Engineer: The target is a bacterial VOC domain-containing protein.

Target sequence: MSALDSIEIKAFVPAKDYEQSKAFYQDLGFEMCSTSEMVSYFRHGHSAFLLQSFYTKEFAENLMMHLQVKDVEAWWQHVQASGVIERYGVRAEPPQDQPWRMRDFILSDPSGVLWRIGQNI

Starting antibody Fv, numbered sequentially along each chain: VH: QVQLVQSGAEVKKPGSSVKVSCKASGYTFKNFAISWVRQAPGQGLEWMGRIFPNNGNTNYAQKFQGRVTITADKSTSTAYMELSSLRSEDTAVYYCARNGMKKTTVYALEYWGQGTTVTVSS VL: QSVLTQPPSASGTPGQRVTISCSGSSSNIGDNDVNWYQQLPGTAPKLLIYDNNKRPRGVPDRFSGSKSGTSASLAISGLQSEDEADYYCAAFDYILQSLVFGGGIKLTVL

In silico complex, binder last:
Amino acid sequence: MSALDSIEIKAFVPAKDYEQSKAFYQDLGFEMCSTSEMVSYFRHGHSAFLLQSFYTKEFAENLMMHLQVKDVEAWWQHVQASGVIERYGVRAEPPQDQPWRMRDFILSDPSGVLWRIGQNI
Amino acid sequence: QVQLVQSGAEVKKPGSSVKVSCKASGYTFKNFAISWVRQAPGQGLEWMGRIFPNNGNTNYAQKFQGRVTITADKSTSTAYMELSSLRSEDTAVYYCARNGMKKTTVYALEYWGQGTTVTVSS
Amino acid sequence: QSVLTQPPSASGTPGQRVTISCSGSSSNIGDNDVNWYQQLPGTAPKLLIYDNNKRPRGVPDRFSGSKSGTSASLAISGLQSEDEADYYCAAFDYILQSLVFGGGIKLTVL
């Protein structure tokens, strides 16, 4: 085992409205593993990110998160069934095939962070 | 038709607590945040906090942190606000109000309860 | 000492156009929608304007809102005696993580 081994890398995701964003990701099905006034650790399976209470419009609206999944259609159905699109008034567009051999859909979070959720095809 | 109906007026002594209820009807309760706003006599509106009933998440204005507790009961479509360690400065009308659901209305308080007068006197 | 600044009072005569101002900062009005509330004496506030310039159902079109930079305005055209009320601006402030109100402005119709 090397002293330089890494365990994981995580993005800091901004939140304009920190408690609203926490509610959004919990409703979407992420587990909030820990939470503090400034940072919350979210996980879904082996995928994780850090939600921070810090915000600038430029950062949030230019940050893009990619979640690779085994079944994009199942995830799209899950997002619709979760109620998050309507409950949080967020942008969502159904799965489409992309020229880089992926089928993905988009989902914004309440702060304007764009998630592309996709499956290799 | 959306309605928010609050519990009746309260007279309290300093150091005690008050719990105000807000019964919601006419909409899907779990889909909308509920805010609490107070107004002291002759003064302006002051936001105290809100709750997201679907998961129970809350946030409170810094001034009330540690004294206010907001809860919701999805089975009765009722939100509650409890304010502890009451002082004479807490004499006010307390309103519940429903936040909107869409991005353009999520911070708008479109529907308001009738208000609950809380008087704190020795 | 409200986070959003409004003058304490304004007045007008029936038929006039009155503009009510609200001043904030980049963390509230600058990046968030402005909402306006009307409060008649002895009643709960009523949402008058949301999303800077939109009217809920039942609000007459003589009420209009606008926003520029960190400031917002409510305009009332064709002023009527029933418009005598307190008016509040509001916005979410992402630094305070709170909905913030102006101090309110008492509009008198002469």

Analyst: All structures and outcomes here are computed predictions, with no experiment to confirm them.

Engineer: The first round changes VH tyrosine 107 to phenylalanine. What happens?

Analyst: It is predicted to weaken binding greatly. In CDR-H3, Tyr107 rests against target Asp17 and hydrogen bonds to it. Phenylalanine keeps the ring but lacks the hydroxyl, so that bond probably matters, though the variant has no reliable pose to inspect.

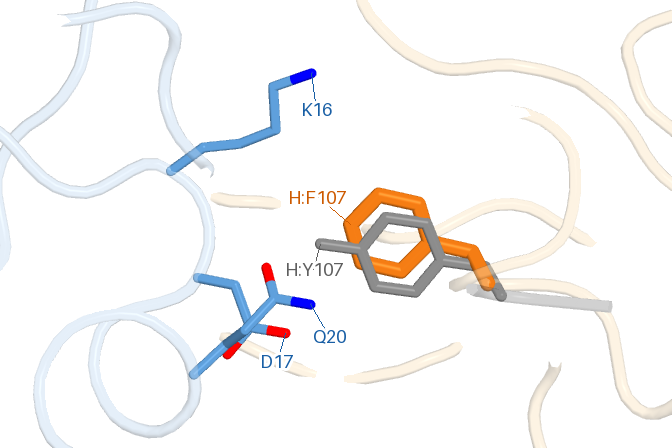
VH tyrosine 107 to phenylalanine, with the old side chain gray, the new one orange, and target Lys16, Asp17 and Gln20 blue. Throughout, dashed lines are the polar contacts of just the one model drawn; the text follows the consensus of the predictions, so the two can differ.

Engineer: And that same substitution together with VL phenylalanine 92 to tyrosine?

Analyst: The pair is expected to hurt badly, so the starting design remains the running best. VL Phe92, in CDR-L3, also lies against target Asp17. The new pose is uncertain, but a hydroxyl here apparently cannot replace the one removed from VH.

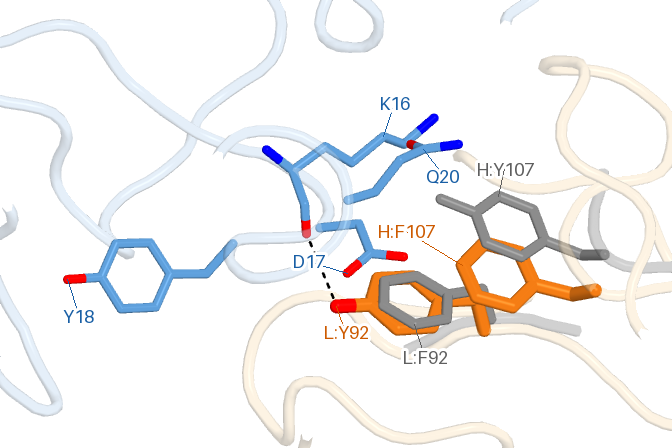
VH tyrosine 107 to phenylalanine and VL phenylalanine 92 to tyrosine, with target Lys16, Asp17, Tyr18 and Gln20.

Engineer: What about VL phenylalanine 92 to tryptophan?

Analyst: This is predicted to strengthen binding and becomes the running best. Tryptophan keeps the contact with target Asp17 and adds a hydrogen bond to the backbone of target Lys16. Its ring NH, a donor that phenylalanine lacks, likely explains the gain.

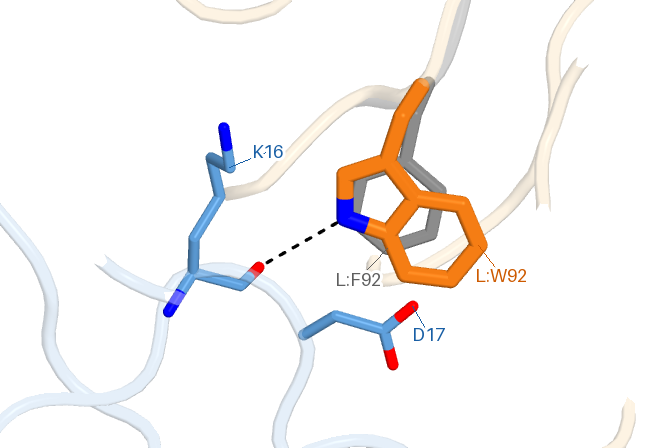
VL phenylalanine 92 to tryptophan, with target Lys16 and Asp17.

Engineer: How does VH tyrosine 107 to arginine fare?

Analyst: It is predicted to be damaging, so tyrosine stays. Arginine forms a salt bridge with target Asp17 and a hydrogen bond to target Gln20, while the VL Asp31 backbone gains one to target Lys16. However, the ring's packing is gone and a positive charge now sits near that lysine, which may outweigh the new bonds.

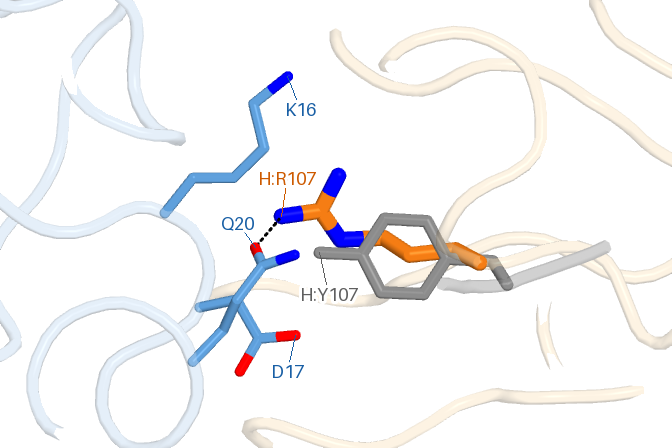
VH tyrosine 107 to arginine, with target Lys16, Asp17 and Gln20.

Engineer: And VH asparagine 59 to tyrosine?

Analyst: That is expected to hurt and is dropped. Either side chain at this CDR-H2 position lies against target Glu19, so the contacts do not explain the loss.

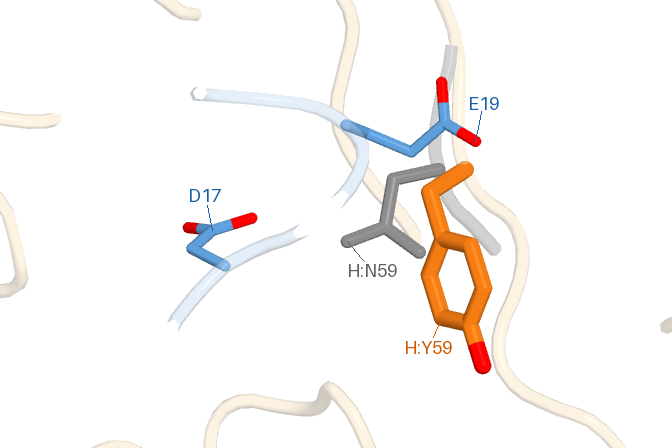
VH asparagine 59 to tyrosine, with target Asp17 and Glu19.

Engineer: The next round combines VL aspartate 31 to serine with VL tryptophan 92 to tyrosine.

Analyst: Binding is predicted to weaken sharply, and neither is kept. Asp31, in CDR-L1, only grazes target Lys57, whereas Trp92 bonds to the target's Lys16 backbone. Losing tryptophan is a plausible cause, but the variant cannot be placed reliably and the two effects cannot be separated.

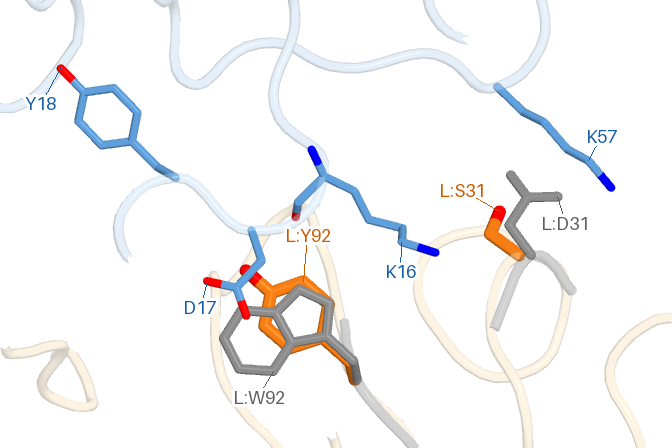
VL aspartate 31 to serine and tryptophan 92 to tyrosine, laid onto the earlier design's pose, with target Lys16, Asp17, Tyr18 and Lys57.

Engineer: What does VH asparagine 31 to threonine do?

Analyst: It is predicted to be tolerated, with no clear gain, so the running best stands. This CDR-H1 position loses its hydrogen bond to target Arg87 and now just brushes it. Elsewhere, VH Lys103 meets target Gly89 and VH Tyr107 bonds to target Gln20, perhaps compensating.

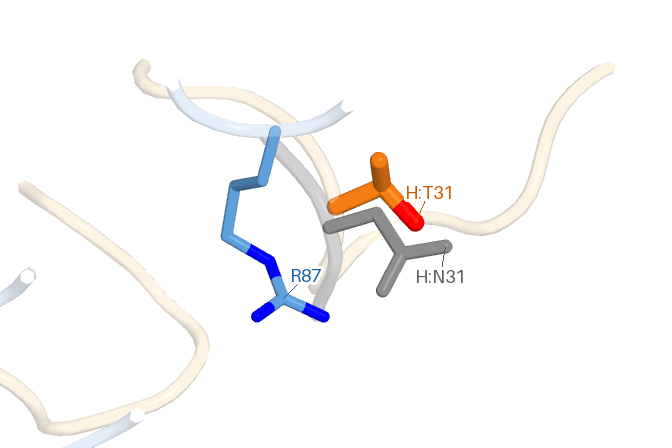
VH asparagine 31 to threonine, with target Arg87.

Engineer: And VH tyrosine 107 to asparagine?

Analyst: It is expected to hurt severely and is discarded. Asparagine can donate hydrogen bonds, but it hardly reaches target Asp17. Taken with phenylalanine and arginine, this suggests the site needs both tyrosine's ring and the hydroxyl at its tip.

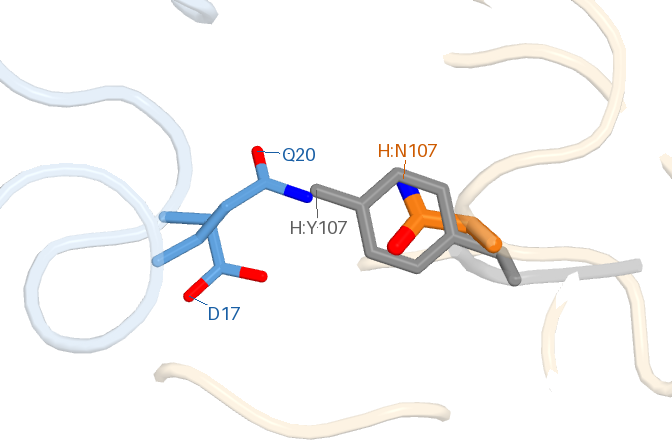
VH tyrosine 107 to asparagine, with target Asp17 and Gln20.

Engineer: What about VL glutamine 97 to lysine?

Analyst: Weaker binding is predicted, so glutamine stays. From CDR-L3, it hydrogen bonds to the target backbone at Lys16 and Tyr18. Lysine loses those bonds and merely skims target Ser53. An amide can both donate and accept hydrogen bonds, which probably suits this backbone better than lysine's donor-only tip.

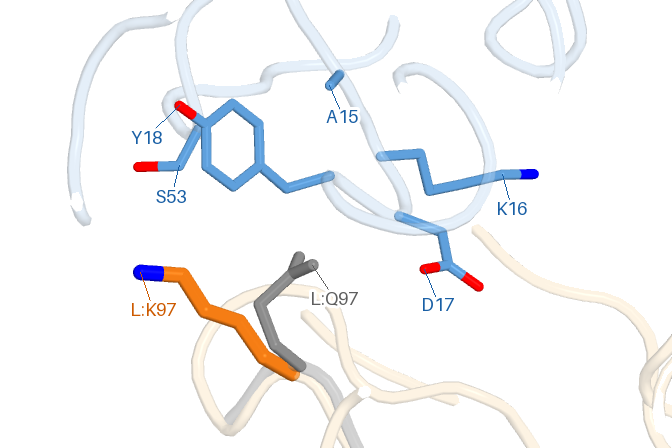
VL glutamine 97 to lysine, with target Lys16, Tyr18, Ser53 and nearby residues.

Engineer: Next come VH asparagine 55 to serine and VL tyrosine 94 to threonine.

Analyst: Together they are predicted to be advantageous, and both enter the running best. In CDR-H2, Ser55 still touches target Ala23 but gives up asparagine's hydrogen bonds to that residue's backbone and to target Asp27. In CDR-L3, Thr94 keeps contact with target Lys16 but loses target Tyr55. VL Asn32 also loses its bond to that lysine. These losses do not explain the gain, and neither substitution can be credited alone.

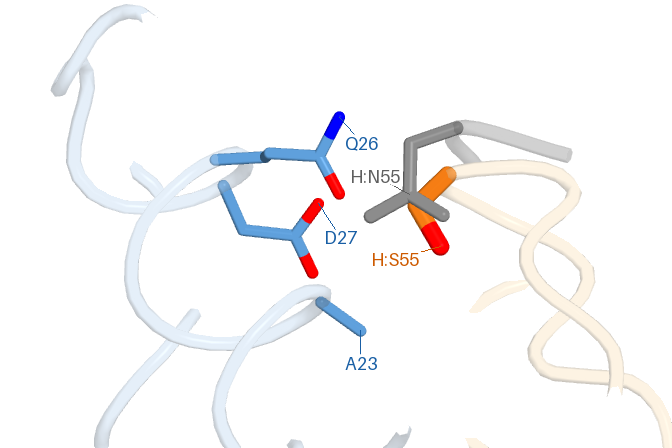
VH asparagine 55 to serine, with target Ala23, Gln26 and Asp27.

Engineer: How about VH asparagine 31 to tyrosine with VH phenylalanine 52 to lysine?

Analyst: This pair is predicted to be very damaging and is dropped. It removes the amide that bonds to target Arg87 and the CDR-H2 ring that covers Glu19, Gln20 and Ala23 on a target helix. Lysine may be a poor replacement for that flat surface, but no dependable pose emerges, and either substitution could be responsible.

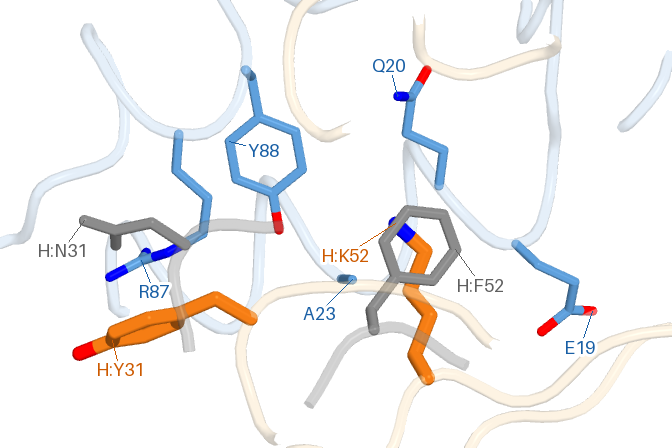
VH asparagine 31 to tyrosine and phenylalanine 52 to lysine, with target Glu19, Gln20, Ala23, Arg87 and Tyr88.

Engineer: And VH phenylalanine 52 to asparagine?

Analyst: It is expected to hurt, so phenylalanine remains. Asparagine gains a hydrogen bond to target Tyr88, but the ring's contacts along the helix disappear, as does the contact between VH Ser55 and target Ala23. Broad packing seems worth more here than the polar bond.

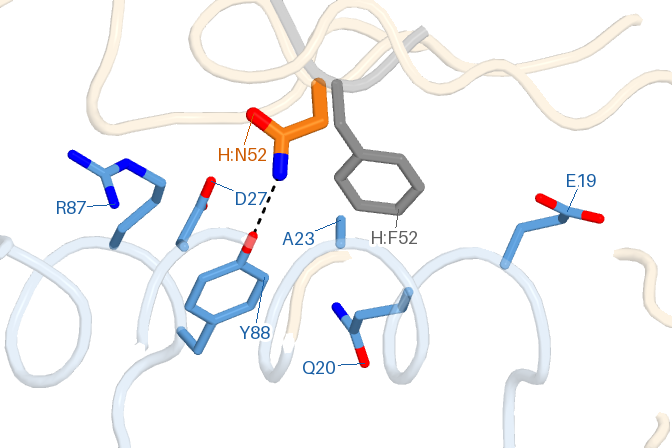
VH phenylalanine 52 to asparagine, with target residues including Glu19, Gln20, Ala23 and Tyr88.

Engineer: What follows from VH methionine 101 to tyrosine plus VL threonine 94 to valine?

Analyst: Predicted binding is essentially unchanged, and neither is carried forward. In CDR-H3, tyrosine lies against target Glu86 as methionine does. Valine, similar in shape to threonine, preserves the contact with target Lys16.

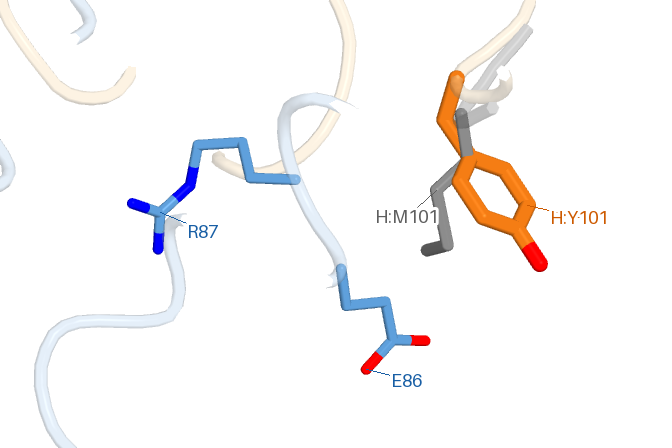
VH methionine 101 to tyrosine, with target Glu86 and Arg87.

Engineer: The next round pairs VH threonine 105 to glycine with VL threonine 94 to tyrosine.

Analyst: The combination is expected to help and becomes the running best. Restored VL Tyr94 reaches target Tyr55 as well as Lys16. VH position 105 has no consistent target contact before or after, but glycine may let CDR-H3 settle differently. VH Lys102 gains a backbone-to-backbone hydrogen bond with target Glu86, VH Met101 meets target Arg87, and VH Phe52 meets target Tyr88. That arginine loses its contact with VH Asn54, but also its closeness to the like-charged VH Lys30. Neither substitution's share is isolated.

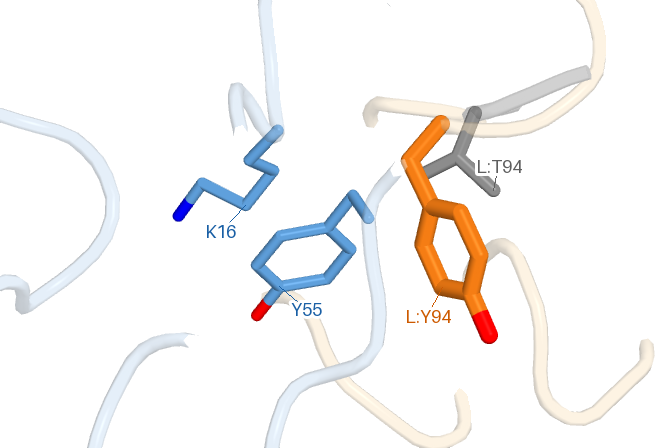
VL threonine 94 to tyrosine, with target Lys16 and Tyr55.

Engineer: And VH phenylalanine 52 to serine?

Analyst: It is predicted to weaken binding and is not kept. The ring spans target Glu19, Gln20, Ala23 and Tyr88, whereas serine scarcely reaches Ala23. VH Tyr107 gains a hydrogen bond to target Gln20, apparently too little to offset the lost packing.

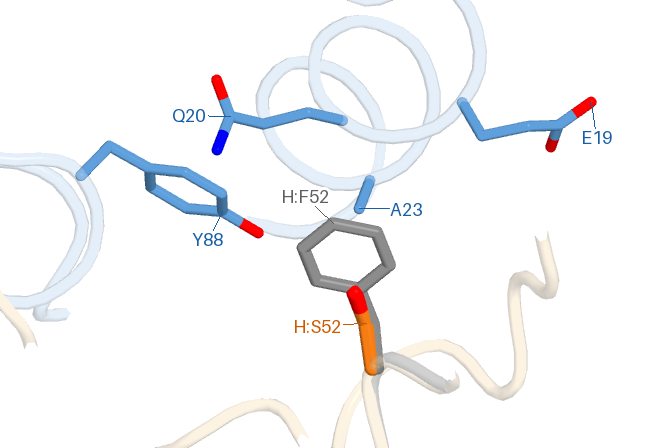
VH phenylalanine 52 to serine, with target Glu19, Gln20, Ala23 and Tyr88.

Engineer: Which design is best overall?

Analyst: The one carrying VH asparagine 55 to serine, VH threonine 105 to glycine and VL phenylalanine 92 to tryptophan. It is predicted to bind far better than the start, with a confidently modelled interface.

Its sequence: VH: QVQLVQSGAEVKKPGSSVKVSCKASGYTFKNFAISWVRQAPGQGLEWMGRIFPNSGNTNYAQKFQGRVTITADKSTSTAYMELSSLRSEDTAVYYCARNGMKKTGVYALEYWGQGTTVTVSS VL: QSVLTQPPSASGTPGQRVTISCSGSSSNIGDNDVNWYQQLPGTAPKLLIYDNNKRPRGVPDRFSGSKSGTSASLAISGLQSEDEADYYCAAWDYILQSLVFGGGIKLTVL

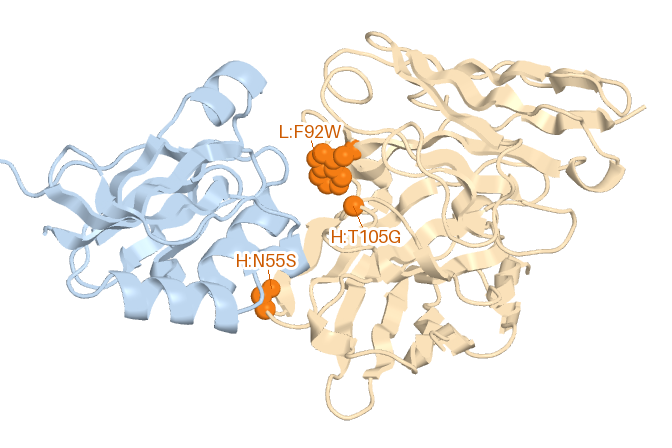
The whole final complex, with the target pale blue, the binder pale orange, and side chains that differ from the start as orange spheres.

Engineer: What does this target want from a binder?

Analyst: The predictions favor aromatic side chains that also donate hydrogen bonds around target Lys16 and Asp17, namely VH Tyr107 and VL Trp92. They also favor an amide at VL Gln97 for the neighboring target backbone, and a broad ring at VH Phe52 against the target helices. VH Arg50 forms a salt bridge with target Asp17, though it is never varied. VH Ser55, VH Gly105 and VL Tyr94 have support only from paired substitutions.

They disfavor small polar residues at VH 52, tyrosine at VH 59, lysine at VL 97, and giving up the ring or hydroxyl at VH 107, even for a salt bridge.